User: The target is phosphoenolpyruvate guanylyltransferase from a Chloroflexia bacterium: MSERIVAVVPIRSLHQGKSRLASVLEPGARLALLRFAAGRVIAAACDSGVVETILVVSPDPATLDWAAALGPRVVPLAQPESAPGLNGAIDAGRGWALAAQVTAMLSLFADLPFLAPDDIQTIASRVESVVLGADRRANGTNALLLRLDDPGTRFRFSFGEGSLGKHLTEARRLKLDVAVHHAPGIGFDLDTPEDWADFLTLSSARALAQKSNLAACGAVVG

The starting design is a 66-residue minibinder: MKLYTEKELKKMSLAELFNLEEKVYKEIEKHKPNLKDPKSKKKYEMFSKQHEKVYKTIEKKIDERQ

The two are predicted to dock like this:
């Protein structure tokens, strides 16, 4: 009757990644940004009230140790070598969700610094078997709600370039009801130097409007 | 390592705050395995307090846009 939702948060490594930000951020700042954004996504899922468990799926033991310390609803899941890559991590999360007999899984990228609890509530309130949270360029998939009744258990994940279209095609192949969902908190993933510039611009403008003069300390920006 | 006041943190850019967060995080991880030693335990607690202030400052700057 009641939906039971598990969030699946794949994190390759908190010690490597965001190489496309190397031109604008020092290595330490990149790692801190990764942990911050991941923490925000996990907190949003916890605070949404609609997710019972947050799986952090990673091949990296240090990342799993980090996740294990975040709270009782955060469960680290070691990614098997037999299930490599981003899609392998999401598949491993599905395996866990099916074994736990939950009714739905919600994949969430860890690099969504603006994700809010109500973004998750809104996706979870949709009735479709598949809800695709689009990136802001409508090319990729930053979130994916999948109901785990047949045929949803056979859904093939195609995260990566052009994934929004590929996931639409897969939903249609299985004759699953599908919706595309757009929200700023879901659409803004932090990957490129342009994303970093946008992130700074939005943050600085609002901080200046509310508190005065905080933007003056810009000497170390990337 | 210098410890920063809330007033000093408030003046930092997001890039500076993220860089500082990583430095403080590394200090915490350095002392975490050695908590049986009273000096390491005291440093761990000191840097954990700093980390909390830095992290809250980052969150405040981000949340003010929302």
């Amino acid at each position: 009757m009641s939906e039971r939702i598990v969030a699946v948060v794949p994190i390759r490594s908190l010690h490597q990644g965001k190489s496309r930000l190397a031109s604008v951020l020092e290595p330490g700042a990149r790692l801190a940004l990764l942990r911050f954004a991941a923490g925000r996504v996990i907190a949003a899922a916890c605070d949404s009230g609609v997710v019972e468990t947050i799986l952090v799926v990673s091949p990296d033991p240090a990342t799993l140790d980090w996740a294990a310390a975040l709270g009782p609803r955060v469960v680290p899941l070691a990614q098997p070598e037999s299930a490599p890559g981003l899609n392998g991590a999401i598949d491993a999360g599905r395996g866990w969700a099916l074994a736990a007999q939950v009714t739905a899984m919600l994949s969430l990228f860890a690099d969504l610094p603006f994700l809010a609890p109500d973004d998750i509530q809104t996706i979870a309130s949709r009735v479709e078997s598949v809800v695709l949270g689009a990136d802001r360029r409508a090319n990729g998939t930053n979130a994916l709600l999948l109901r785990l009744d047949d045929p949803g258990t056979r859904f093939r994940f195609s995260f990566g370039e052009g994934s929004l279209g590929k996931h639409l095609t897969e939903a249609r192949r299985l004759k699953l009801d599908v919706a595309v969902h757009h929200a700023p908190g879901i659409g803004f993933d932090l990957d490129t130097p342009e994303d970093w510039a946008d992130f700074l611009t939005l943050s600085s403008a609002r901080a200046l409007a509310q508190k005065s003069n905080l933007a003056a300390c810009g000497a170390v920006v990337g | 390592m210098k410890l920063y006041t809330e007033k000093e943190l408030k003046k930092m850019s997001l890039a500076e705050l993220f860089n500082l967060e990583e430095k403080v995080y590394k200090e915490i991880e350095k002392h975490k395995p050695n908590l049986k030693d009273p000096k390491s335990k005291k440093k761990y607690e000191m840097f954990s307090k700093q980390h909390e202030k830095v992290y809250k400052t980052i969150e405040k700057k981000i949340d003010e846009r929302q």

Where do they meet?

Advisor: On a mostly helical site. The binder's second helix rests against the target's Ala32, Arg35 and Trp196, among others, while its third meets Phe36, Arg40, Phe114 and Phe199. All structures and binding outcomes here are computed predictions, not measurements.

User: The first trial is Y25W. What is the consequence for binding?

Advisor: None is predicted. The binder's Tyr25, in the second helix, lies against the target's Arg35, and tryptophan does too, although the pose shifts. Either aromatic face apparently suits the arginine. The starting sequence remains the working design.

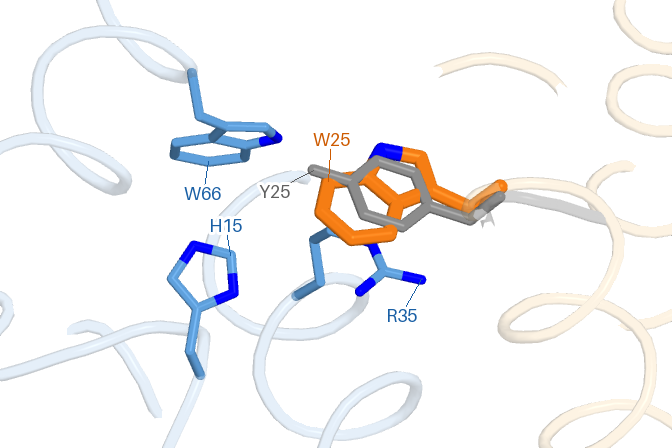
Y25W, with the old side chain gray, the new one orange, and target residues His15, Arg35 and Trp66 blue. Only one of the repeated predictions is pictured each time, with dashes for its possible hydrogen bonds; only those that persist from model to model count as bonds in the text.

User: Might E21R be expected to bind more poorly?

Advisor: Yes, poorer binding is expected. The binder's Glu21, in the second helix, touches the target's Ala32 and forms a salt bridge with Arg35. The variant has no reliable pose, plausibly because attraction gives way to repulsion between positive charges. Glu21 stays.

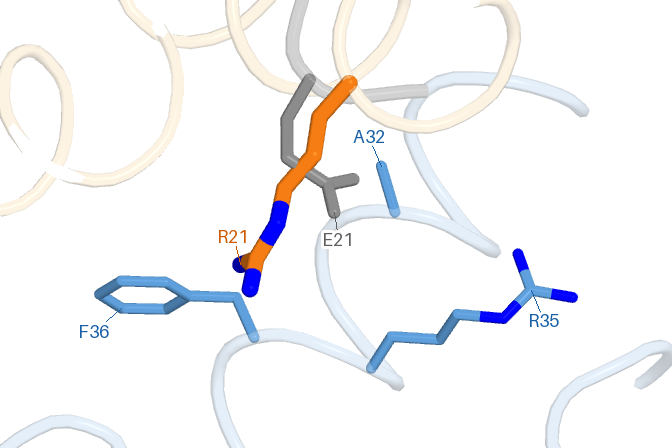
E21R with target residues Ala32, Arg35 and Phe36.

User: Does F18N bind more tightly or more loosely than the working design?

Advisor: Far more loosely, by prediction. The binder's Phe18 reaches from the second helix into a hydrophobic patch of target residues Ala29, Ala32, Leu33, Phe36 and Trp196. Small, polar asparagine probably leaves that space unfilled, and the variant cannot be placed with confidence. Phe18 stays.

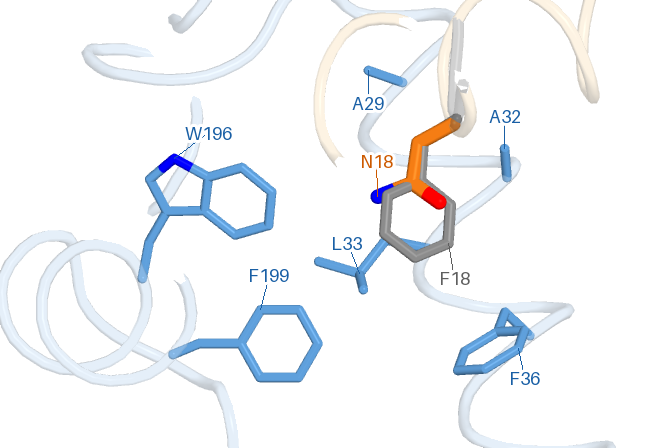
F18N laid onto the earlier pose, with target residues including Leu33, Phe36 and Trp196.

User: Does I62L give the target a stronger partner?

Advisor: No, a weaker one is predicted. The binder's Ile62, in the third helix, nestles against the target's Phe36, Phe114 and Phe199. Leucine is similarly hydrophobic but branches differently, and its uncertain pose suggests that shape matters among these rings. Ile62 is kept.

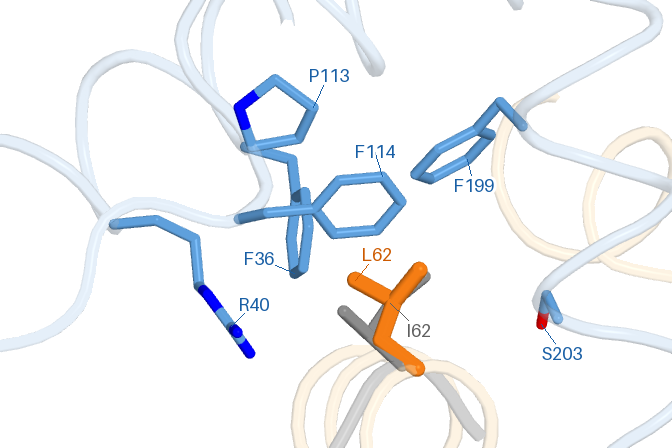
I62L laid onto the earlier pose, with target residues including Phe36, Phe114 and Phe199.

User: For E21Y, which way does binding move, if at all?

Advisor: Downward: modelled binding deteriorates. Neutral tyrosine cannot reproduce the salt bridge from the binder's Glu21 to the target's Arg35, and no dependable pose emerges. Together with E21R, this suggests that the negative charge matters, and the working design retains it.

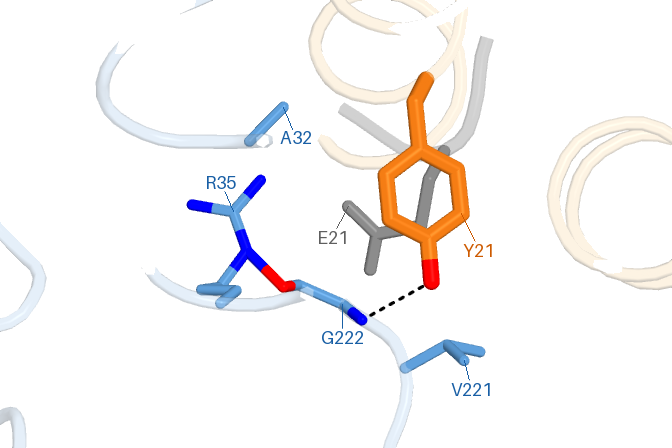
E21Y with target residues including Ala32 and Arg35.

User: What does I58F do to binding?

Advisor: Decline, by prediction. The binder's Ile58, in the third helix, leans on the target's Phe36. A bulkier ring may crowd that contact, though the variant's placement is too uncertain to tell. Ile58 stays.

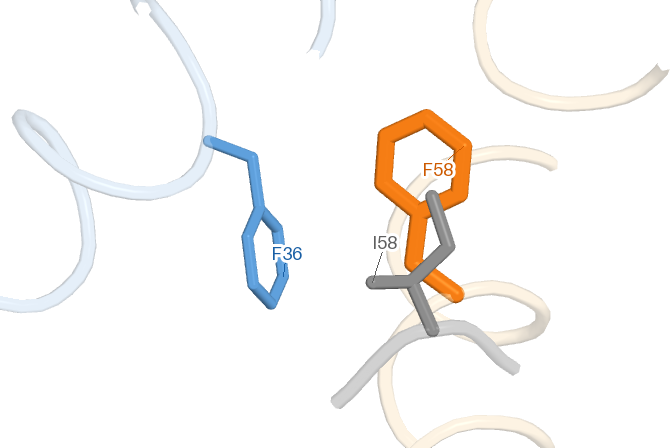
I58F with target residue Phe36.

User: Might A15I bind more poorly?

Advisor: No, predicted binding is similar. The binder's Ala15, in the second helix, only grazes the target's Leu25, Ala29 and Trp196. Isoleucine makes fuller contact with Trp196, but to no evident benefit, so the working design keeps alanine.

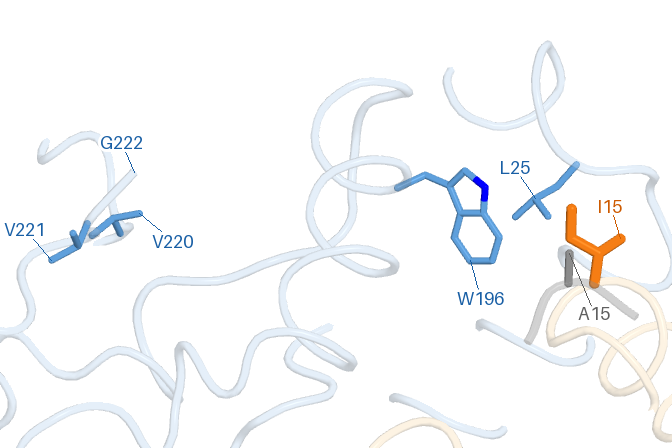
A15I with target residues including Leu25 and Trp196.

User: Is binding tighter or looser with F18W?

Advisor: Much looser, in the prediction. Tryptophan is still aromatic, yet it yields no trustworthy pose. The space that the binder's Phe18 fills between the target's Ala32, Leu33, Phe36 and Trp196 may be too snug for a double ring. The substitution is dropped.

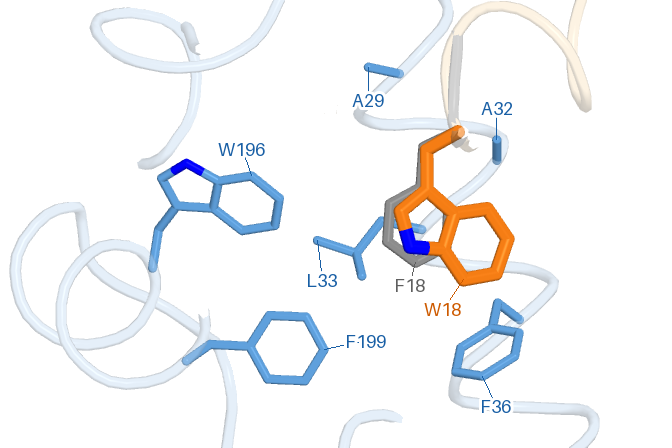
F18W laid onto the earlier pose, with target residues including Leu33, Phe36 and Trp196.

User: Does E59W make a stronger partner?

Advisor: No, a weaker one is expected. The binder's Glu59, in the third helix, lies against the target's Phe36. Tryptophan could in principle stack there, but the pose becomes unreliable, leaving the cause unclear. Glu59 stays.

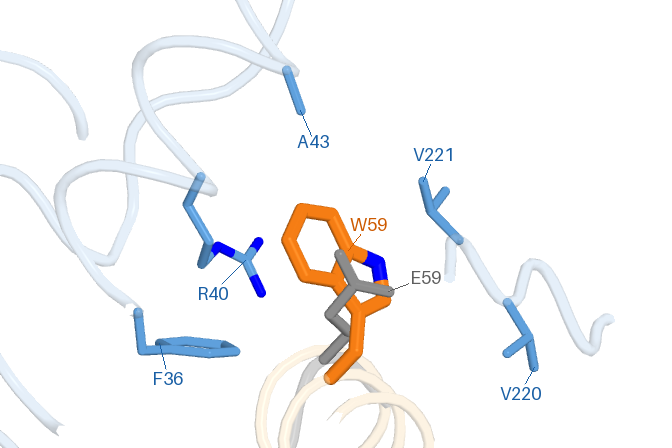
E59W with target residues including Phe36, Arg40 and Ala43.

User: What is the direction of any change with E59A?

Advisor: Downward: predicted binding weakens, again without a settled pose. Since both large and small replacements lose, bulk alone is an unlikely explanation. The binder's Glu59 may offer a suitable length for the target's Phe36 and a useful charge near Arg40. It is retained.

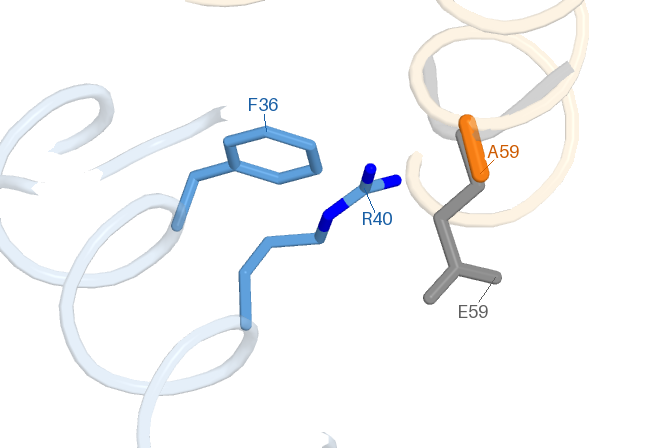
E59A laid onto the earlier pose, with target residues Phe36 and Arg40.

User: What verdict describes the effect of E22N?

Advisor: Improvement, predicted to be large. The binder's Glu22, in the second helix, touches the target's Gly28 and Leu31 and forms a salt bridge with Arg35. Asparagine keeps the Gly28 contact, loses Leu31 and hydrogen-bonds to Arg35 as the pose shifts. The shorter, neutral side chain may let the helix seat better, outweighing the lost salt bridge. E22N joins the working design.

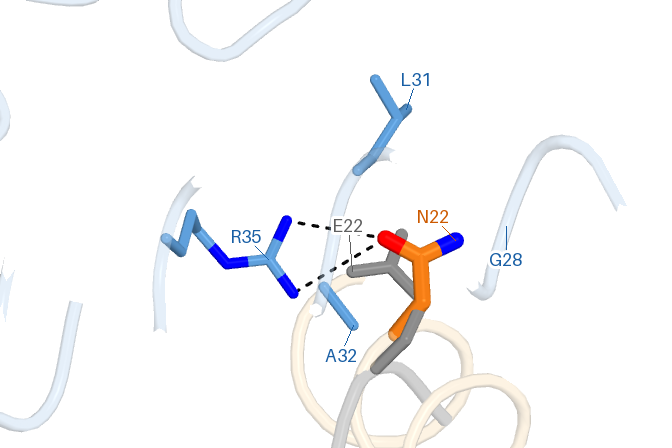
E22N with target residues Gly28, Leu31, Ala32 and Arg35.

User: Might I62D bind more poorly than this working design?

Advisor: Yes, poorer binding is expected. Aspartate gains a salt bridge with the target's Arg40 but gives up isoleucine's contacts with Phe36, Phe114 and Phe199. The charge pair apparently cannot repay the lost hydrophobic packing, so the binder keeps Ile62.

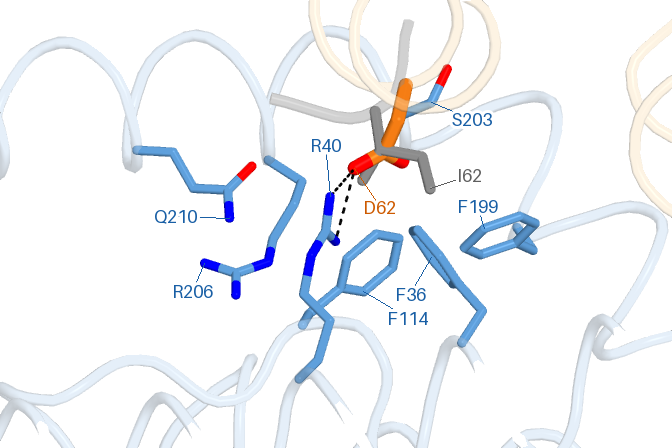
I62D with target residues including Phe36, Arg40, Phe114 and Phe199.

User: With E22N in place, does E59W bind more tightly or more loosely?

Advisor: More loosely, by prediction. This time the tryptophan has a defined position, keeping glutamate's contact with the target's Phe36 and adding Arg40. The extra contact does not explain the decline, though losing a negative charge near that arginine might. The binder keeps Glu59.

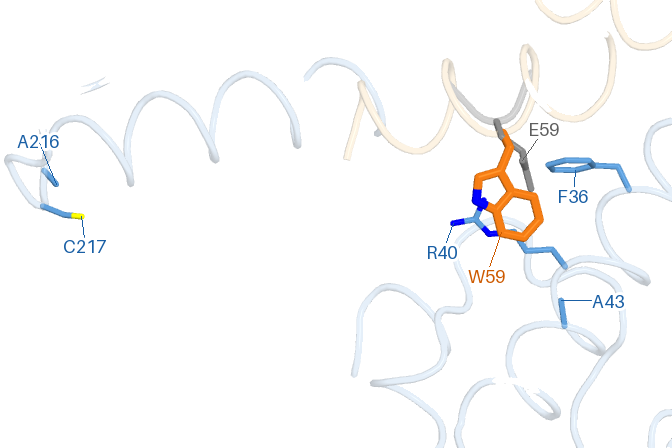
E59W with target residues including Phe36, Arg40 and Ala43.

User: Does A15M give the target a stronger partner?

Advisor: No, a far weaker one is predicted. Methionine presses against the target's Leu25 and Trp196, which alanine only brushes. Elsewhere, the binder's Asn19 gains a hydrogen bond to the backbone of target Ala29, and the binder's Glu64 meets target Gln210. These added contacts leave the loss unexplained. Ala15 stays in the working design.

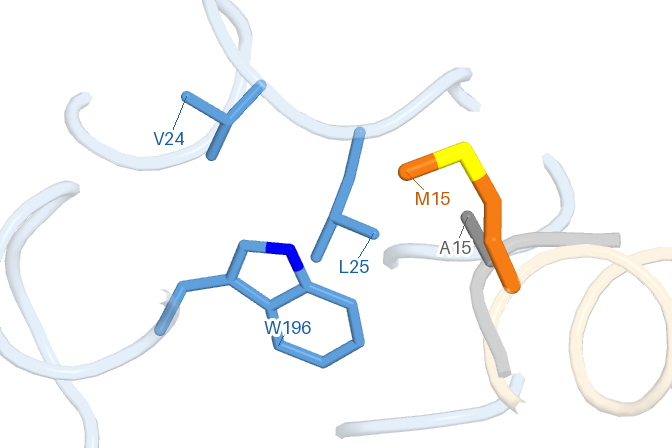
A15M with target residues Val24, Leu25 and Trp196.

User: Which way, if any, does N19A move binding?

Advisor: Upward: modelled binding improves. The binder's Asn19, in the second helix, hardly reaches the target's Glu26, Gly28 and Ala29, whereas alanine sits against Glu26. Alanine favors helices, and it may also spare the cost of stripping water from an amide that contributes little. N19A is carried forward with E22N.

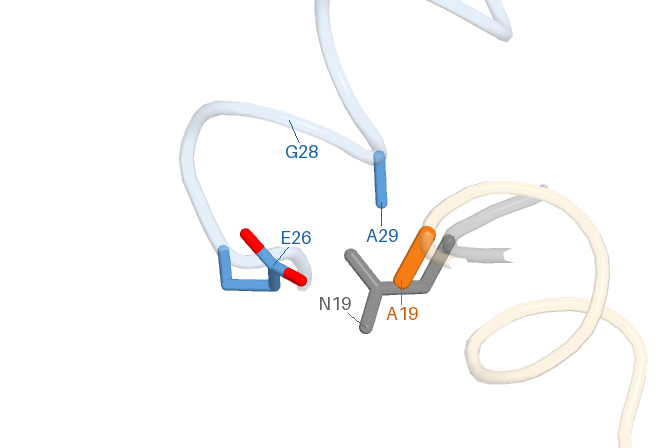
N19A with target residues Glu26, Gly28 and Ala29.

User: What follows from F18Y?

Advisor: Decline, predicted to be steep. Tyrosine adds only a hydroxyl to the binder's Phe18, yet the variant has no credible placement. The hydrophobic patch around the target's Leu33, Phe36 and Trp196 probably offers that group neither room nor a hydrogen-bonding partner. Phenylalanine stays.

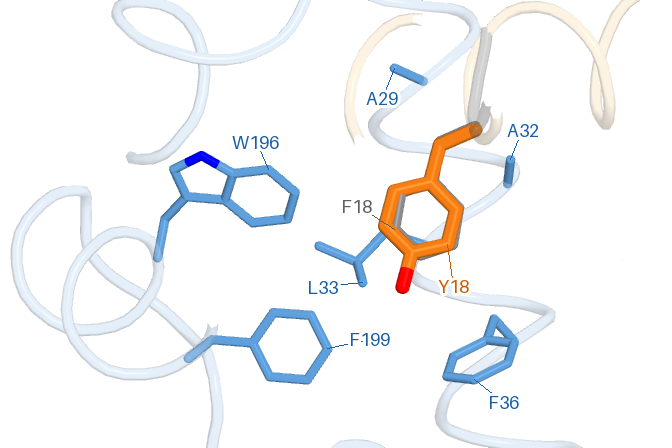
F18Y laid onto the earlier pose, with target residues including Leu33, Phe36 and Trp196.

User: Might Y25R be expected to bind more poorly?

Advisor: Yes, poorer binding is predicted. Like tyrosine, the new arginine lies against the target's Arg35, but it brings like charges together. That repulsion probably outweighs a contact gained between the binder's Glu59 and the target's Phe36. The working design keeps Tyr25.

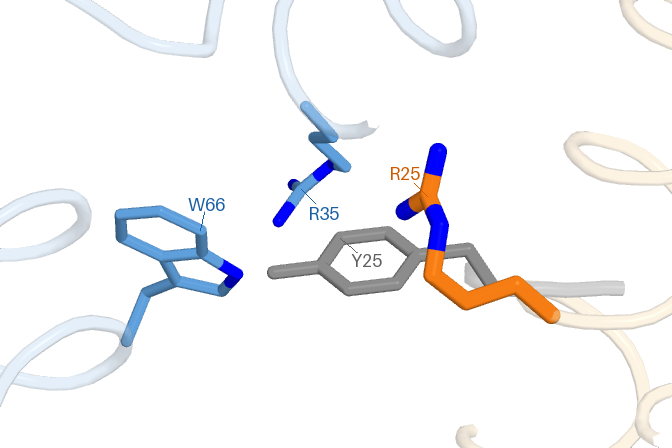
Y25R with target residues Arg35 and Trp66.

User: Does E64G bind more tightly or more loosely?

Advisor: More tightly, by prediction. The binder's Glu64, in the loop after the third helix, skims the target's Ala207 and Lys211, and glycine similarly skims Ala207 and Gln210. Nearby, however, the backbone of the binder's Ile62 gains a hydrogen bond to the target's Arg206. Glycine's flexibility may allow the tail to adopt that arrangement. E64G joins the working design.

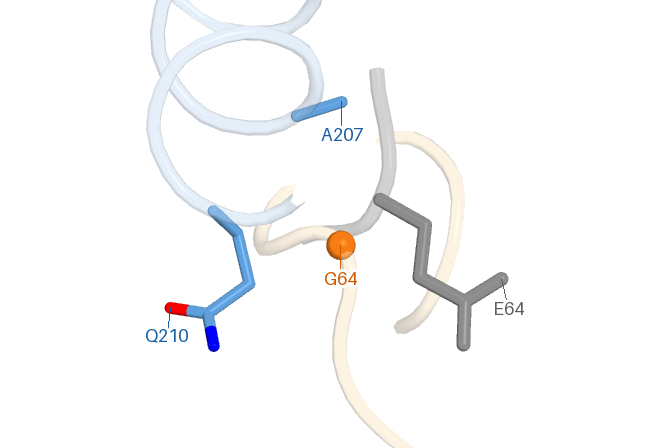
E64G with target residues Ala207 and Gln210.

User: Which design is best overall?

Advisor: N19A+E22N+E64G, which has a confidently modelled interface and is predicted to bind far better than the start: MKLYTEKELKKMSLAELFALENKVYKEIEKHKPNLKDPKSKKKYEMFSKQHEKVYKTIEKKIDGRQ

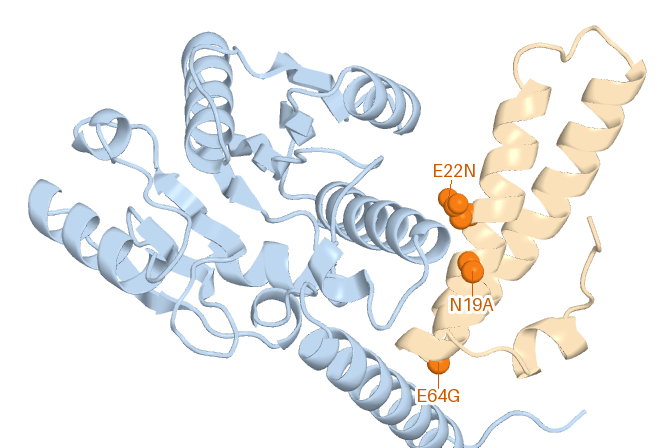
The whole final complex, with the target pale blue, the binder pale orange and the substitutions N19A+E22N+E64G as orange spheres.

User: What does this target want from a binder?

Advisor: The predictions favor a closely fitted hydrophobic center around the target's Phe36. Binder position 18 calls for phenylalanine, with asparagine, tryptophan and tyrosine all faring far worse. Isoleucine is preferred over phenylalanine at 58, and over leucine or aspartate at 62, while glutamate at 59 beats both alanine and tryptophan.

Around the target's Arg35, they favor a binder with glutamate at 21, neutral asparagine at 22 and an aromatic ring at 25. Arginine at 21 or 25 is best avoided. The binder's Leu14 and Tyr55 also touch the target, and its Asp63 pairs with the target's Arg40 and Arg206, but these positions are untested.

At the edges, the predictions favor small binder residues: alanine at 19 and glycine at 64. Position 15 accepts alanine or isoleucine, but methionine is best avoided despite the contacts it adds.